Student: The target is an acyl carrier protein from Clostridium, possibly one domain of it: MNINEYNRFIKIIKEKLPPNFNNLEIKKYFTLSEDLMINSILFYSLLIDIEKNFNITFENVTMDADEYRTVGDLAQYITQLLEEEKSGVK

The starting nanobody, numbered sequentially, is: QVQLVESGGGVVQPGRSLRLSCAASGSISRVRLMGWYRQAPGKQRELVASILLRYDVTNYADSVKGRFTISRDNSKNTMYLQMNSLKPEDTAVYYCYALKKLLDPFTGQPYRDYWGQGTQVTVSS

Tutor: None of these binders has been made or assayed, so every structure and outcome here is a prediction.

Student: What does K101L do? The binder's Lys101, in CDR3, lies against the target's Glu34 and Met37 and forms a salt bridge with Glu34.

Tutor: The predicted effect is neutral, so the starting design remains the current lead. Leucine touches both residues without the salt bridge. The binder's Arg32 also loses its bonds to Glu34, but its Arg54 picks up a salt bridge there and its Pro110 reaches Met37, which may compensate.

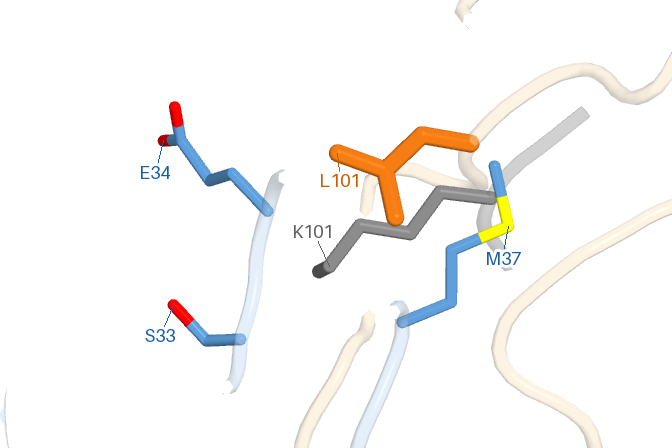
K101L beside the target's Ser33, Glu34 and Met37, with the old side chain gray, the new one orange and target residues blue. Only one of the repeated predictions is pictured each time, with dashes for its possible hydrogen bonds; the text goes by what most predictions agree on, which may be fewer bonds.

Student: In CDR2, Leu52 rests on the target's Phe30. How does L52Y fare?

Tutor: The calculation strongly disfavors it and finds no reliable binding pose. Tyrosine's larger, rigid ring may not fit where leucine does.

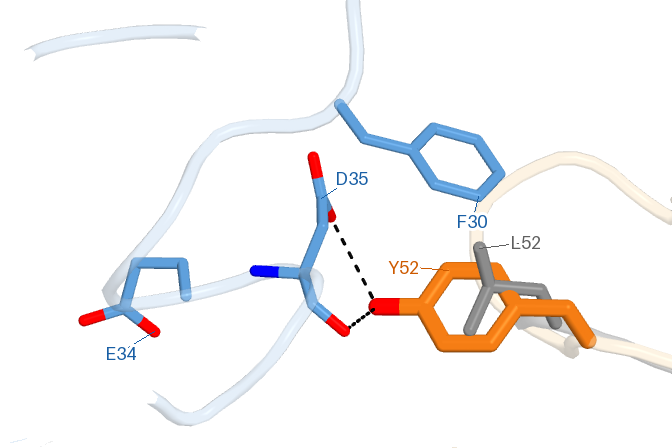
L52Y with the target's Phe30, Glu34 and Asp35.

Student: And P105F? This CDR3 proline uses its backbone to hydrogen-bond with the target's Asn39, Ser40 and Ile41.

Tutor: The predicted effect is negative, and the mutant's placement is uncertain. A bulky aromatic group may interfere with that close approach of the backbones.

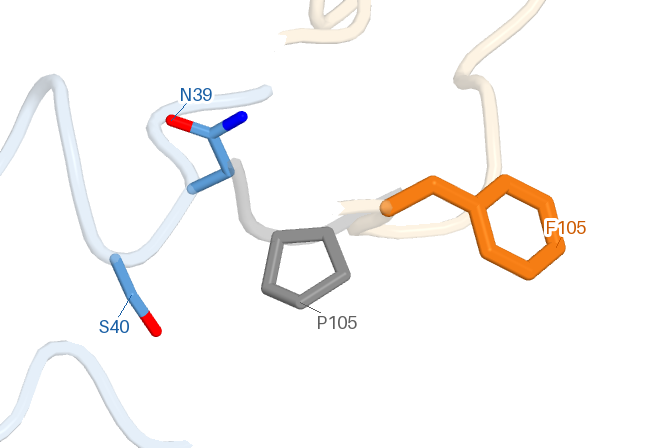
P105F, overlaid on the lead's pose, near the target's Asn39 and Ser40.

Student: Leu99 in CDR3 sits against the target's Pro18, Phe21 and Met37. What about L99N?

Tutor: It is heavily disfavored, with no dependable pose. Those three neighbors are nonpolar, so asparagine's amide would probably give up water with little in return.

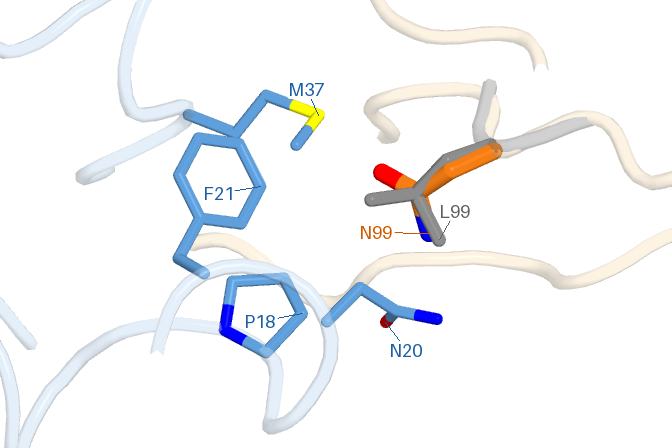
L99N, overlaid on the lead's pose, among the target's Pro18, Asn20, Phe21 and Met37.

Student: Arg32 in CDR1 makes a salt bridge and a hydrogen bond to the target's Glu34, the latter to its backbone, and touches Met37. What happens with R32Y?

Tutor: The predicted effect is strongly negative, and no convincing complex emerges. Tyrosine lacks arginine's charge and flexibility. Since K101L loses Arg32's bonds to Glu34 at no net cost, the ring's shape may matter as well as the missing charge.

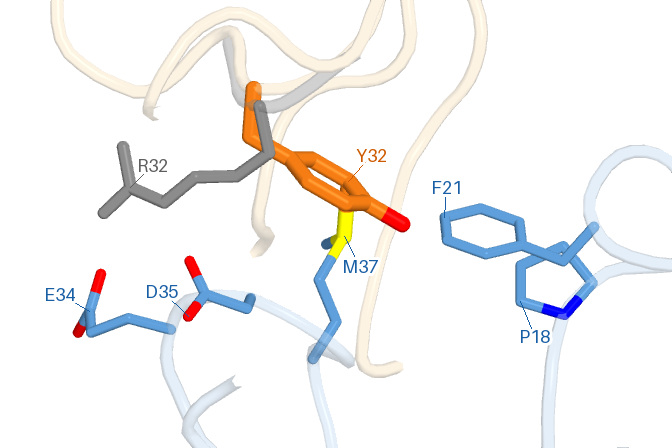
R32Y with the target's Phe21, Glu34, Asp35 and Met37.

Student: What of T107V, where the CDR3 threonine's backbone bonds to the target's Asn39?

Tutor: The calculation is indifferent, and the lead stays. Valine keeps the backbone bond, and the binder's Phe106 settles against the target's Ile41. Threonine's hydroxyl appears dispensable.

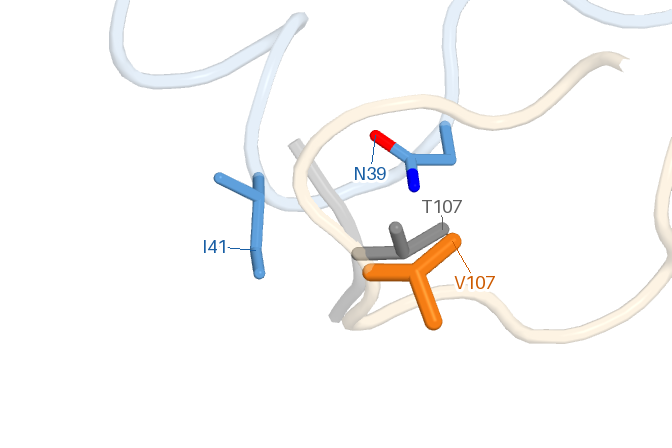
T107V near the target's Asn39 and Ile41.

Student: Tyr111 in CDR3 lies on the target's Pro18 and Met37. How does Y111K do?

Tutor: It is disfavored by a wide margin and yields no trustworthy pose. A slender, charged lysine is probably a poor substitute for a broad ring on that nonpolar surface.

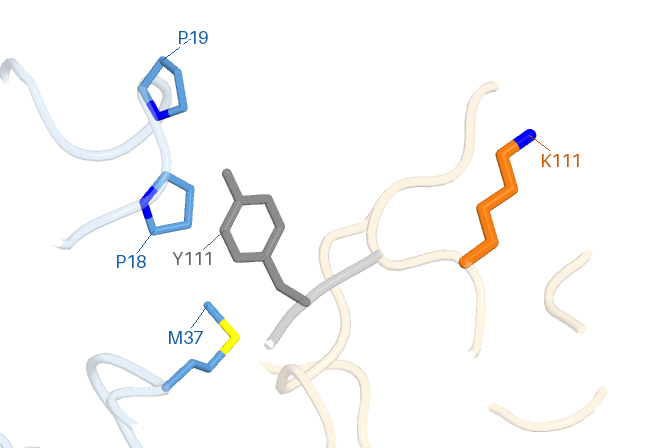
Y111K, overlaid on the lead's pose, near the target's Pro18, Pro19 and Met37.

Student: Asp104 is another CDR3 residue whose backbone bonds to the target's Asn39. What does D104E do?

Tutor: Its predicted effect is negative. Glutamate makes no consistent contact with the target, and the binder's Asn59 loses touch with the target's Leu24. The charge is the same, so perhaps the shorter aspartate holds the loop in a more suitable shape.

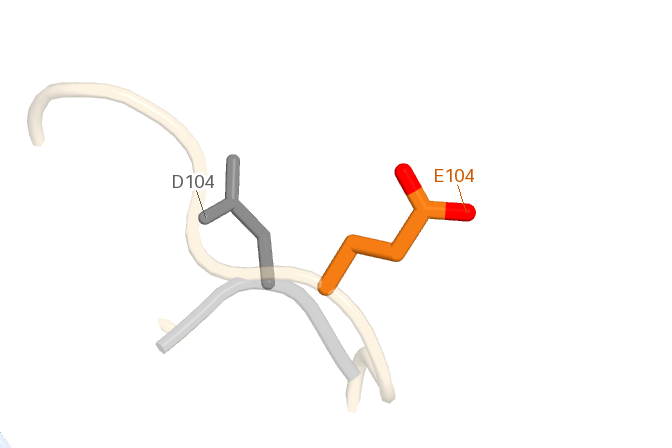
D104E, with no target residue close enough to be drawn.

Student: Phe106, also in CDR3, only grazes the target's Asn39 and Ile41. And F106L?

Tutor: The calculation disfavors it and cannot place the binder with confidence. Such light contacts don't explain that, though the ring might support the loop itself.

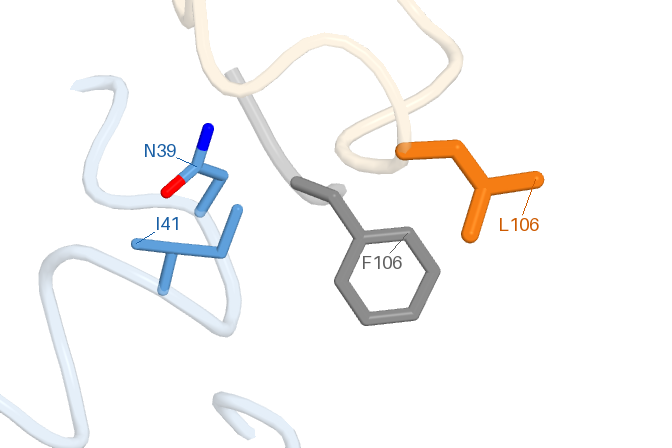
F106L beside the target's Asn39 and Ile41.

Student: Tyr97 in CDR3 leans on the target's Asn20 and hydrogen-bonds to it. What is the verdict on Y97R?

Tutor: Sharply negative in the prediction, with no credible pose. Arginine can donate hydrogen bonds too, but its charge and length may be hard to accommodate here.

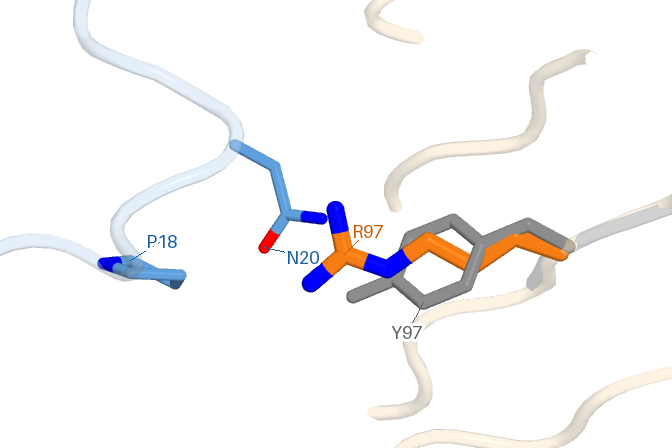
Y97R, overlaid on the lead's pose, near the target's Pro18 and Asn20.

Student: Gly108 in CDR3 just brushes the target's Ile41 and Leu42. What comes of G108L?

Tutor: This change is favored by the calculation, and the mutant becomes the current lead. Leucine packs against Ile41. That contact may help, as may replacing a flexible glycine in the loop.

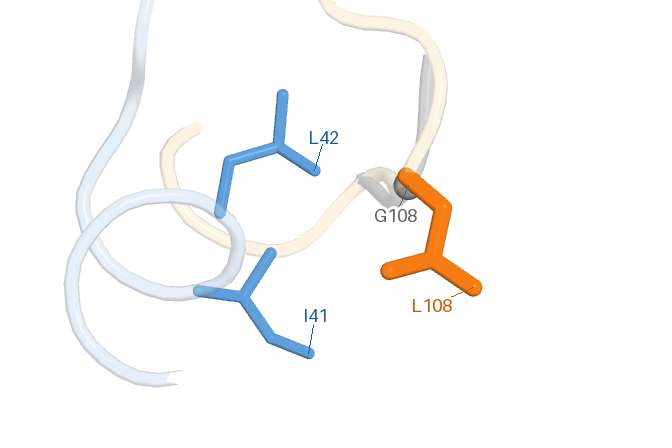
G108L with the target's Ile41 and Leu42.

Student: On that lead, what about P105E, at the proline whose backbone bonds to the target's Asn39, Ser40 and Ile41?

Tutor: The prediction is essentially unchanged, so proline stays. Glutamate touches Ser40 and hydrogen-bonds to it, including to its backbone. The Ile41 bond survives, while the Asn39 bond goes. Proline is evidently replaceable, and a flexible polar side chain seems to suit this spot better than phenylalanine.

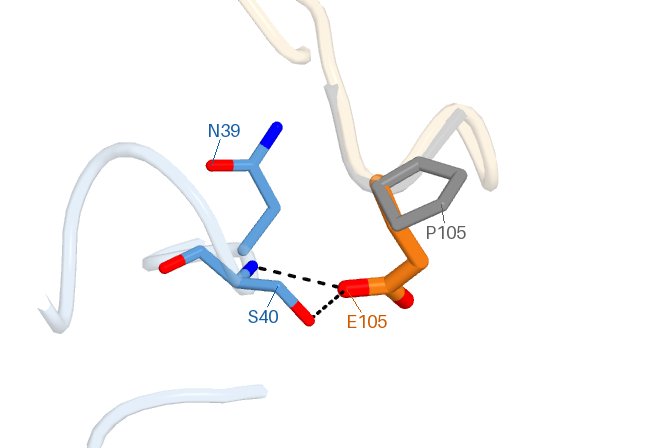
P105E with the target's Asn39 and Ser40.

Student: Tyr55 in CDR2 contacts the target's Tyr29, Phe30 and Asp35, with a hydrogen bond to Asp35. How does Y55V fare?

Tutor: The predicted effect is positive, and Y55V joins G108L in the current lead. Valine keeps the packing on Tyr29 and Phe30 but gives up Asp35, and the binder's Lys101 stops packing on the target's Glu34. Lost contacts don't explain a gain, but a compact side chain may sit more comfortably against the two rings.

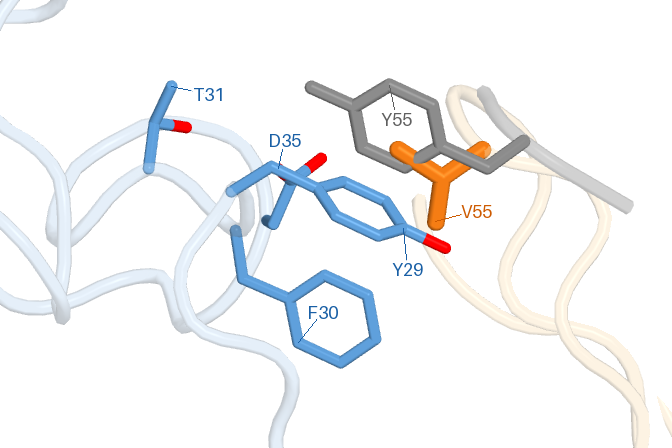
Y55V with the target's Tyr29, Phe30, Thr31 and Asp35.

Student: What does Y111L do to the tyrosine that covers the target's Pro18 and Met37?

Tutor: It is strongly disfavored, leaving no reliable pose. With both lysine and leucine faring badly, being hydrophobic seems insufficient, and the site probably needs the size or flatness of a ring.

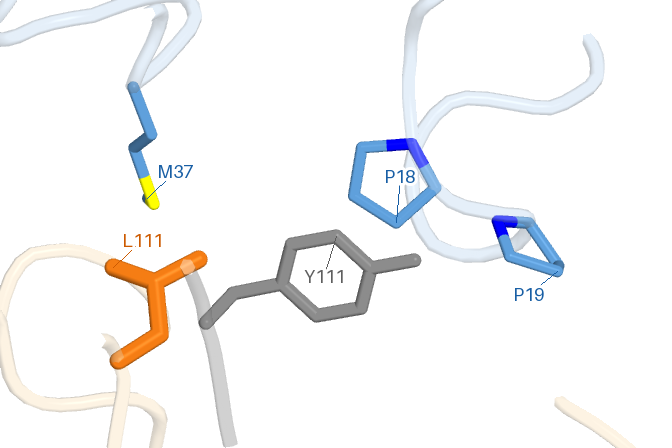
Y111L near the target's Pro18, Pro19 and Met37.

Student: The lead's Leu108 packs against the target's Ile41. What about L108N?

Tutor: The calculation sees little difference, and leucine is kept. Asparagine only skims Ile41 and Leu42, much as glycine does. So the benefit of G108L may owe more to replacing glycine than to hydrophobic packing.

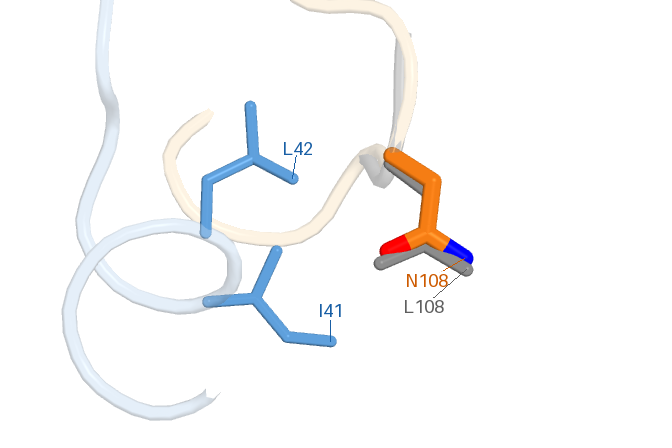
L108N with the target's Ile41 and Leu42.

Student: And Y97L, at the tyrosine that touches and hydrogen-bonds to the target's Asn20?

Tutor: The calculation favors it, making this mutant the current lead. Leucine hardly reaches Asn20, while the binder's Leu52 gains contact with the target's Asp35. The hydrogen bond appears unnecessary. A smaller, uncharged residue may let the binder seat better than tyrosine or arginine allows.

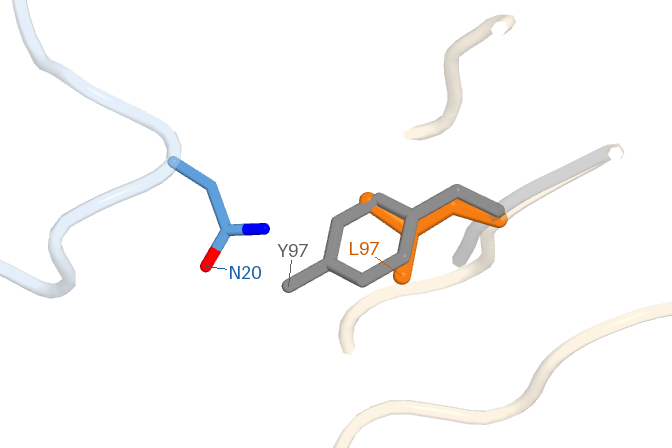
Y97L beside the target's Asn20.

Student: Which design is best overall?

Tutor: The one carrying G108L, Y55V and Y97L. It is strongly favored over the start, and its interface is predicted with confidence. Its sequence is: QVQLVESGGGVVQPGRSLRLSCAASGSISRVRLMGWYRQAPGKQRELVASILLRVDVTNYADSVKGRFTISRDNSKNTMYLQMNSLKPEDTAVYYCLALKKLLDPFTLQPYRDYWGQGTQVTVSS

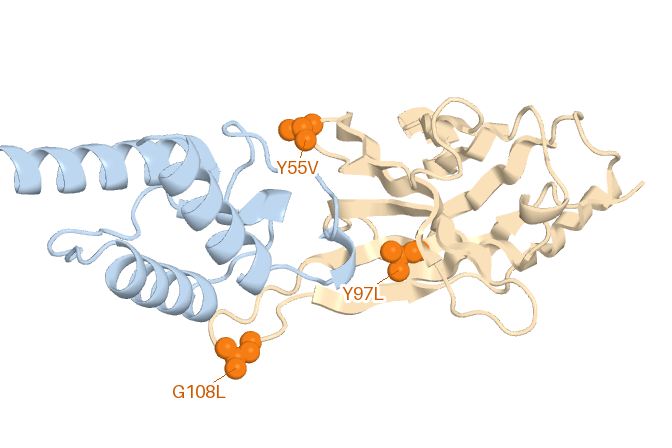
The final complex, with the target pale blue, the binder pale orange and the side chains that differ from the start as orange spheres.

Student: What does this target want from a binder?

Tutor: The predictions favor nonpolar cover for the target's Pro18, Phe21 and Met37, supplied by the binder's Leu99 and the ring of Tyr111. Around the target's Tyr29 and Phe30 they favor modest aliphatic side chains, leucine at binder position 52 and valine at 55, over tyrosines. The target's acidic Glu34 and Asp35 are met by the binder's Arg32, Lys101 and Arg54, with Arg32 worth keeping and Lys101 replaceable by leucine.

Along the target's Asn39 to Leu42, CDR3 binds largely through its backbone. There the calculation prefers to keep the binder's Asp104 and Phe106, accepts proline or glutamate at 105 and threonine or valine at 107, and favors leucine over glycine at 108, with asparagine doing about as well. Near the target's Asn20, it prefers leucine at binder position 97, even at the cost of a hydrogen bond.

The binder changes to avoid, on these predictions, are a polar residue at 99, losing the ring at 111, arginine at 97, and bulky aromatics at 32, 52 or 105.